Engineer: The target is the crossover junction endodeoxyribonuclease RusA from Moraxellaceae, an enzyme that cuts Holliday junctions. The binder is a nanobody, numbered sequentially along the chain.
Target sequence: MSEKLIFSEVLPFPPSVNKYWRMGKTWDGKRVTHLSSEAKTFTKEVAVIVAKKAGTTYSAKRLKGEFILHPKTKTKIDIDNRLKGLLDAMQKAYLYADDEQFDEITIRRGSVIKGGSVEVRIWEI
Starting binder sequence: EVQLVESGGGLVQPGGSLRLSCTTSTSLDDDFNMGWYRQAPGKQRELVASINGYGRAIYADSMKGRFTISRDNARNTVFLEMNNLTTEDTAVYYCNAKDFSGGFGRRDYWGQGTQVTVSS
What chemical problem does this site pose?

Analyst: It mixes positive charge with aromatic surface. Target Lys40, Lys44, Lys84 and Lys92 lie near target Trp21, Tyr58 and Tyr94, so a binder needs both polar partners and well-fitted packing. In the starting design, binder Asp31 forms salt bridges with Lys40 and Lys92, Tyr54 rests against Lys44 and Ala47, and Phe100 covers Lys92. Structures and outcomes alike are computed: each effect is called from a model's confidence in the predicted interface, with no laboratory measurement behind it.

Engineer: Start with N52L/F104Y, in CDR2 and CDR3. If these were the only differences from the reference, would predicted binding remain the same?

Analyst: No, it is predicted to decrease. Asn52 sits against target Tyr94; Leu52 keeps that contact and adds Ala93. Phe104 lies against Val17 and Lys84, whereas Tyr104 meets Trp21. The pose shifts, and the hydrogen bonds from Asp30's backbone to Lys92 and from Ser50 to Tyr94 disappear. Those losses may outweigh the new packing, but the pair cannot show which substitution is responsible. The starting design stays the reference.

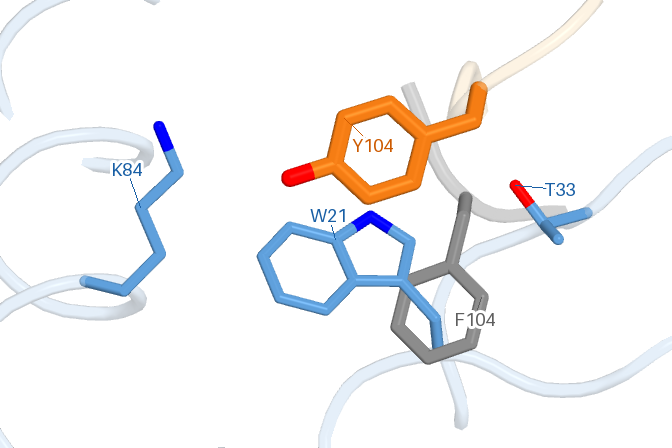
F104Y with the old binder laid onto the new pose: old side chain gray, new one orange, and target Trp21, Thr33 and Lys84 blue. The close-ups each come from a single predicted structure, whose polar contacts are dashed; a bond that most other predictions lack is treated as absent in the text.

Engineer: Now D31Y/F104H, in CDR1 and CDR3. Does this variant enhance predicted binding to the target?

Analyst: No, the model has it reducing binding. Asp31 gives up its salt bridges with Lys40 and Lys92, and Tyr31 finds no lasting partner. His104 also loses Phe104's contacts with Val17 and Lys84. The pose shifts again, bringing Phe32 onto Lys92. Losing a negative charge beside two lysines is a plausible cost, though the two substitutions remain entangled. The reference is unchanged.

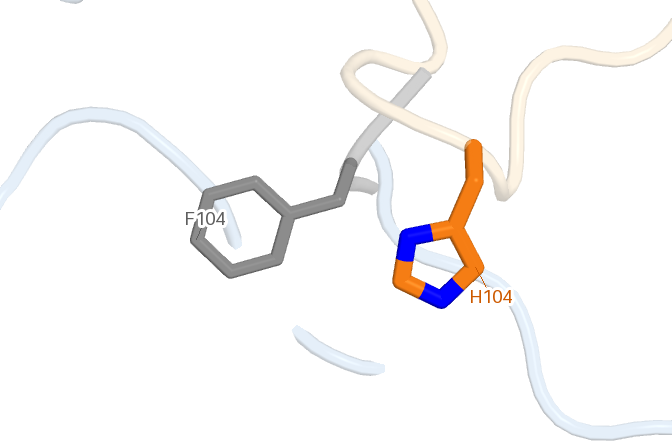
F104H with the old binder laid onto the new pose; no target residue is close enough to be drawn.

Engineer: At the far end of CDR3, Arg106 forms a salt bridge with target Asp98. Would R106P hurt the binder's predicted grip?

Analyst: No, it is predicted to improve it. Pro106 loses the salt bridge and only grazes Gln91. Elsewhere, Tyr54 gains a hydrogen bond to Thr43, Phe100 reaches Gln91, and Ser101's backbone bonds to Thr33 instead of the backbone of Leu35. These gains may compensate for the lost charge pair, but the contacts don't establish why the variant comes out ahead. R106P is carried forward.

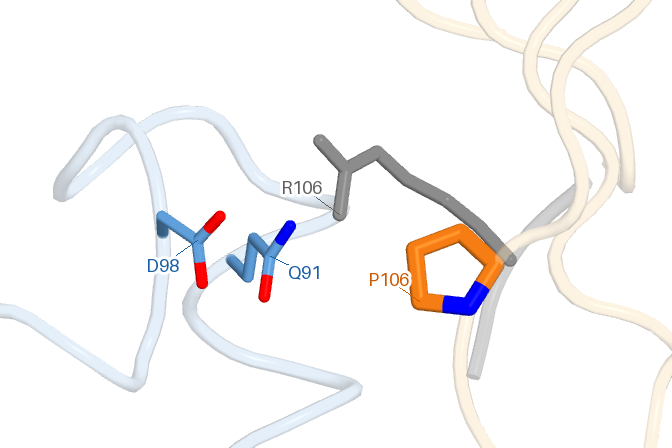
R106P, with target Gln91 and Asp98 drawn.

Engineer: In CDR2, Arg56 hydrogen-bonds to the backbone of target Gly55, Thr57 and Tyr94. Is predicted binding preserved, improved or reduced following R56S?

Analyst: Improved, according to the prediction. Ser56 gives up those three bonds and rests against Tyr94. Asn33 now contacts and hydrogen-bonds to Lys92, while Ile51's backbone bonds to Tyr94. Asp31 loses its salt bridge with Lys92, and Tyr54 its bond to Thr43. Perhaps the smaller side chain lets neighboring residues settle better, but that is tentative. R56S joins R106P in the reference.

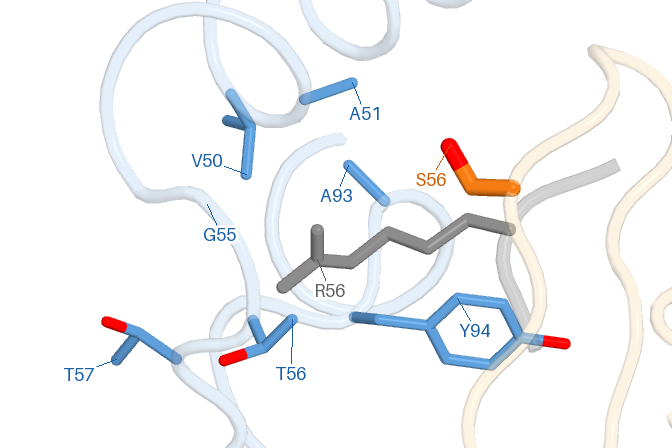
R56S, with target Val50, Ala51, Gly55, Thr56, Thr57, Ala93 and Tyr94 drawn.

Engineer: Gly102 is in CDR3, with its backbone hydrogen-bonded to target Trp21. Bluntly, is G102L bad news for predicted binding?

Analyst: It's neutral news: the prediction is about the same. Leu102 keeps the backbone bond to Trp21. Since the side chain doesn't make that bond, tolerance of the change is understandable. The reference keeps Gly102.

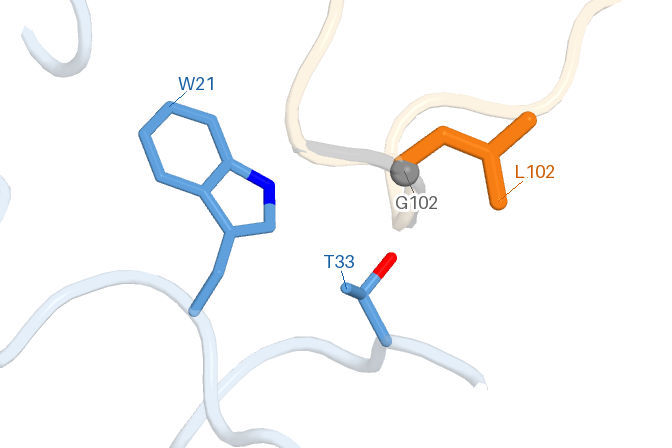
G102L, with target Trp21 and Thr33 drawn.

Engineer: Imagine a binder that differs from the reference only by G102K/G103L. How would its predicted affinity compare?

Analyst: Higher than the reference. Lys102 preserves the backbone bond to Trp21. Gly103 has only slight contact with Trp21, Thr33 and Lys84, while Leu103 packs against Trp21. That added nonpolar contact may help, but the variant doesn't separate the two contributions. Both substitutions enter the reference.

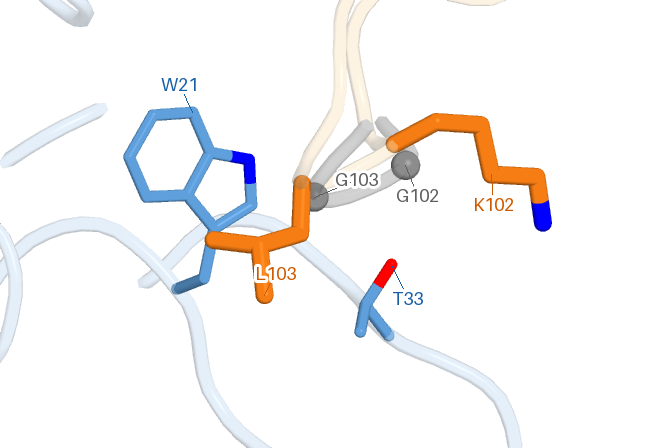
G103L and G102K, with target Trp21 and Thr33 drawn.

Engineer: Next is N52Y/P106L. Asn52 now hydrogen-bonds to the backbone of Lys92, and its own backbone bonds to Tyr94. If this pair were the only difference, would predicted binding remain the same?

Analyst: No, it is predicted to decrease sharply. The model can't place this variant reliably, so its new contacts can't be read. Tyr52 is much bulkier than Asn52 and may not fit against Tyr94, but Leu106 changes at the same time. The reference stands.

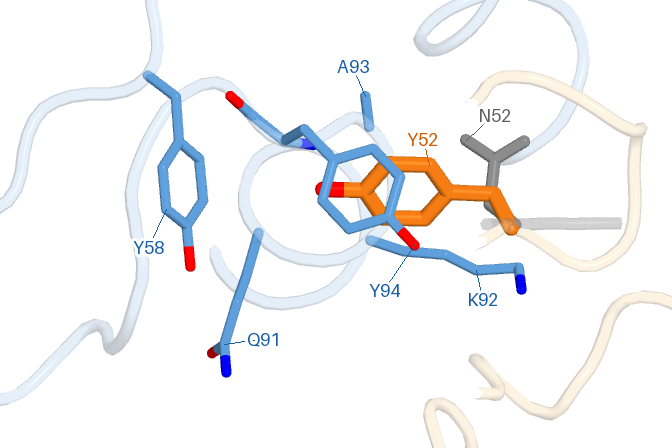
N52Y laid onto the earlier design's pose, with target Tyr58, Gln91, Lys92, Ala93 and Tyr94 drawn.

Engineer: Ser101's backbone bonds to target Trp21 and Thr33. Does S101L enhance predicted binding?

Analyst: No, it reduces it severely in the model. Leu101 gains packing against His34 and Leu35 and keeps the backbone bond to Trp21, but loses the one to Thr33. Asn33's side-chain bond to Lys92 and Lys102's backbone bond to Trp21 also vanish, while Asp31 regains its salt bridge with Lys92. The larger side chain may disturb how this loop sits. Ser101 remains.

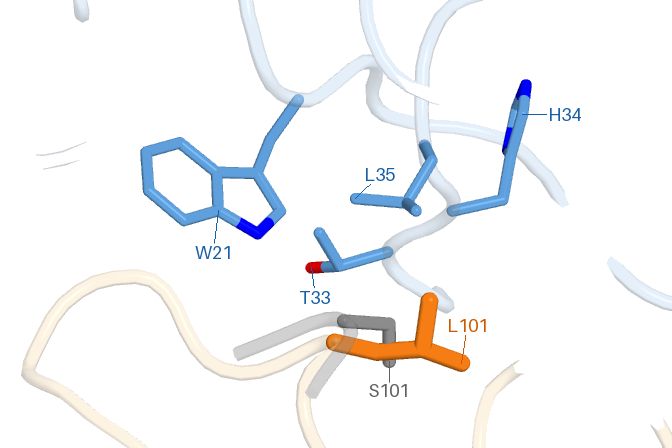
S101L, with target Trp21, Thr33, His34 and Leu35 drawn.

Engineer: Taken alone, would P106L hurt the predicted grip? Pro106 has only marginal contact with Asp88 and Gln91.

Analyst: No, predicted binding holds about steady. Leu106 loses that marginal contact. Leu103's backbone gains a bond to Thr33, while Lys102's bond to Trp21 is lost. With so little contact at 106, a small effect makes sense. This also makes N52Y the likelier source of the earlier pair's collapse. The reference keeps Pro106.

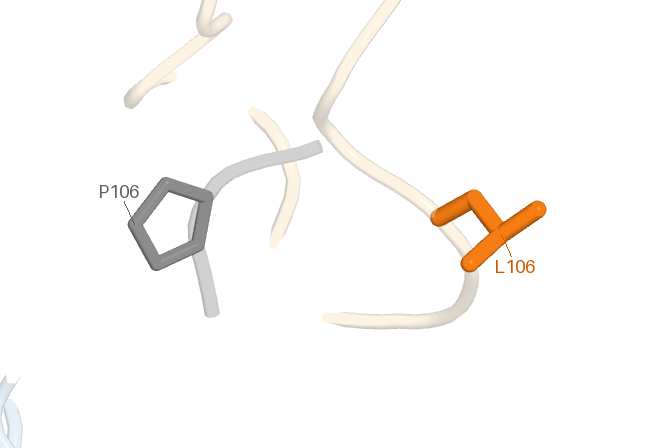
P106L with the old binder laid onto the new pose; no target residue is close enough to be drawn.

Engineer: Tyr54, in CDR2, lies across target Thr43, Lys44, Ala47 and Lys92. Is predicted binding preserved, improved or reduced following Y54N?

Analyst: Reduced, and by a large margin in the prediction. Asn54 retains only a slight touch on Ala47. Asp30 gains a salt bridge with Lys44, but Ser56 loses Tyr94. The smaller, nonaromatic side chain probably cannot replace Tyr54's broad packing. Tyr54 stays.

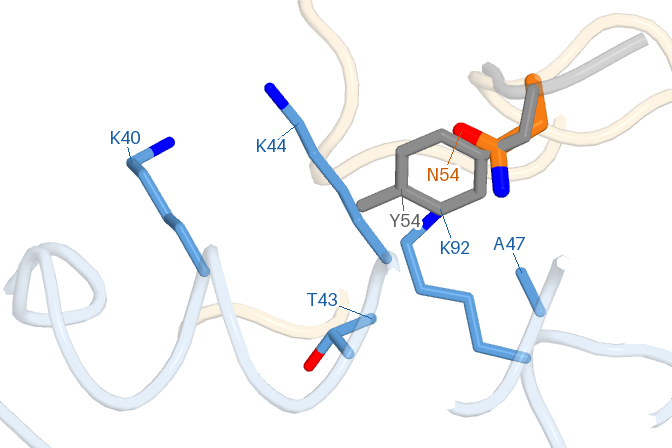
Y54N, with target Lys40, Thr43, Lys44, Ala47 and Lys92 drawn.

Engineer: Back at Leu103, beside target Trp21: is L103E bad news for predicted binding?

Analyst: No, it's predicted to be neutral. Glu103 still packs against Trp21, although Ser101's backbone loses its bond to Thr33. The retained contact may explain the tolerance. Leu103 remains in the reference.

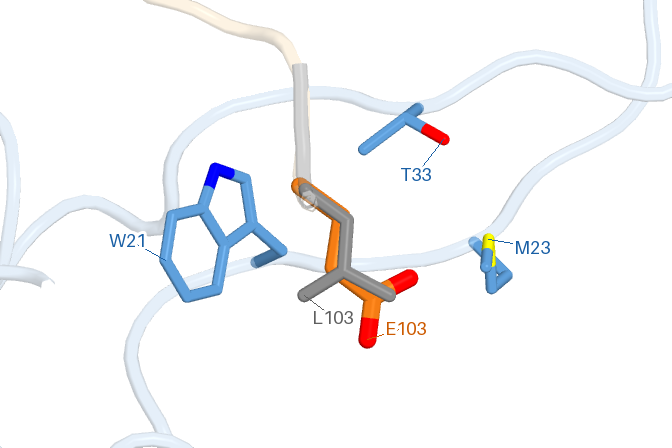
L103E, with target Trp21, Met23 and Thr33 drawn.

Engineer: And if the only difference were L103V, how would predicted affinity compare?

Analyst: Comparable, roughly unchanged. Val103 keeps Trp21 and adds Thr33. Like Glu103, it preserves the Trp21 contact, so leucine itself doesn't appear essential. The reference is unchanged.

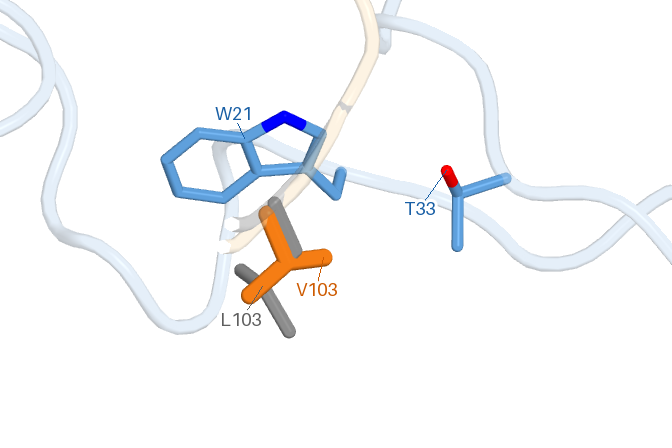
L103V, with target Trp21 and Thr33 drawn.

Engineer: Consider S50M/G53Q in CDR2. Ser50 hydrogen-bonds to target Tyr94, and Gly53 lies near Lys92. Would predicted binding remain the same?

Analyst: No, a large decrease is predicted. Met50 trades the bond for packing on Tyr58 and Tyr94, and Gln53 packs against Lys92. Yet Asp31 loses Lys40, Tyr54 loses its packing on Lys92, and Ser56 loses Tyr94. Two larger side chains may crowd this surface, but neither can be blamed alone. The reference keeps Ser50 and Gly53.

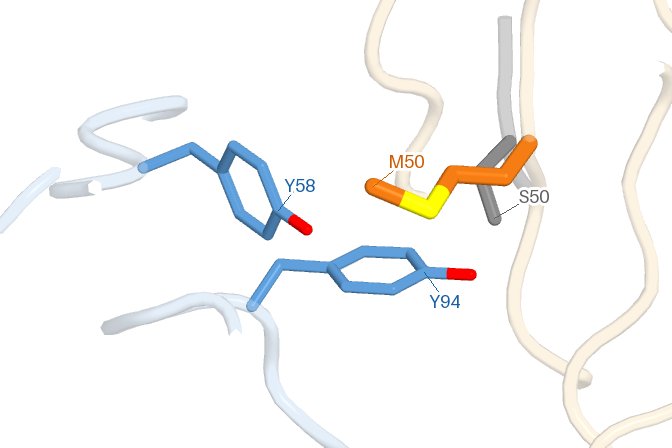
S50M, with target Tyr58 and Tyr94 drawn.

Engineer: Phe100, in CDR3, covers target Gln91 and Lys92. Does F100L enhance predicted binding?

Analyst: No, it reduces it strongly in the model. Leu100 keeps Lys92 but loses Gln91. Asn33 loses its hydrogen bonds to both the backbone and side chain of Lys92; Asp31's regained salt bridge there doesn't rescue the prediction. Leucine lacks phenylalanine's aromatic surface, a plausible reason for the drop. Phe100 stays.

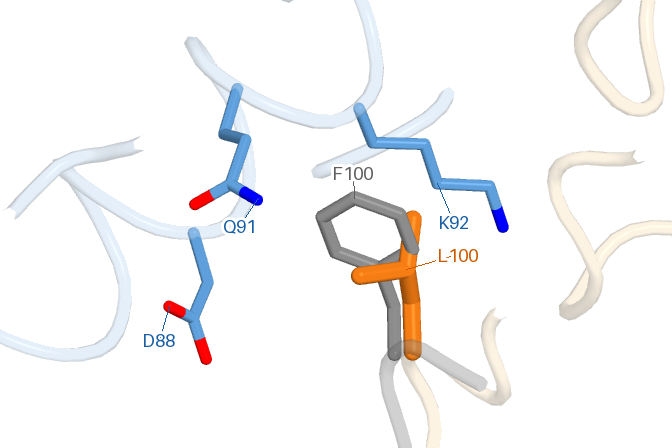
F100L, with target Asp88, Gln91 and Lys92 drawn.

Engineer: Would P106N hurt the predicted grip?

Analyst: No, binding is expected to hold about steady. Asn106 has no lasting target contact. Nearby Arg107 gains a salt bridge with Asp88 but also approaches the like-charged Lys84. As with Leu106, the side chain at this position seems to matter little once arginine is gone. The reference keeps Pro106.

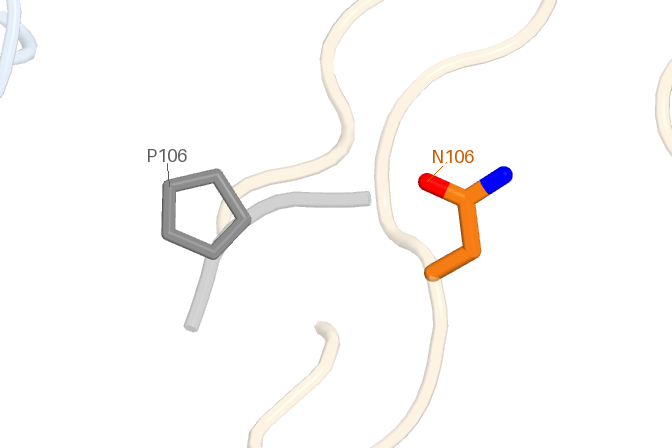
P106N with the old binder laid onto the new pose; no target residue is close enough to be drawn.

Engineer: Which design is best overall?

Analyst: The one carrying R56S/G102K/G103L/R106P, predicted to be far better than the start.
Final binder sequence: EVQLVESGGGLVQPGGSLRLSCTTSTSLDDDFNMGWYRQAPGKQRELVASINGYGSAIYADSMKGRFTISRDNARNTVFLEMNNLTTEDTAVYYCNAKDFSKLFGPRDYWGQGTQVTVSS

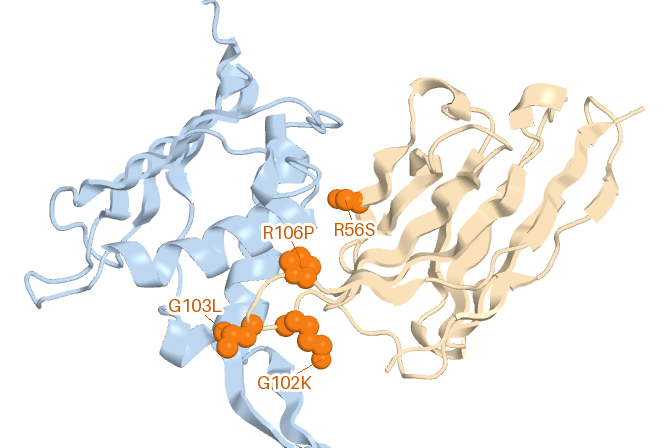
The whole final complex, with the target pale blue, the binder pale orange, and the side chains that differ from the start shown as orange spheres.

Engineer: What does this target want from a binder?

Analyst: The predictions favor aromatic residues at two positions: Tyr54 across Thr43, Lys44, Ala47 and Lys92, and Phe100 over Gln91 and Lys92. Avoid shrinking Tyr54 to asparagine or replacing Phe100 with leucine. Keep Ser101 small; leucine there is strongly disfavored despite its extra packing.

Around Tyr94 and Lys92, retain Asn52 and Ser50, whose polar side chains hydrogen-bond to the target. Tyrosine at 52 looks especially risky, while the evidence against Leu52, Met50 and Gln53 comes only from paired changes. Ser56 is favored over arginine. Asn33 contributes bonds to Lys92, and Asp31 offers a negative charge to the lysines, but Asn33 is never varied and Asp31 is tested only alongside F104H. Phe104 is also worth keeping, with similar doubt: both replacements arrive in pairs.

Position 103 wants a side chain that reaches Trp21, and leucine, valine and glutamate all serve. Position 102 works mainly through its backbone, so its side chain has some freedom. At 106, proline is favored over arginine, with leucine and asparagine about equal to proline. The broader lesson is that a new contact, or even a salt bridge, doesn't guarantee a better prediction: what happens to the surrounding contacts matters too.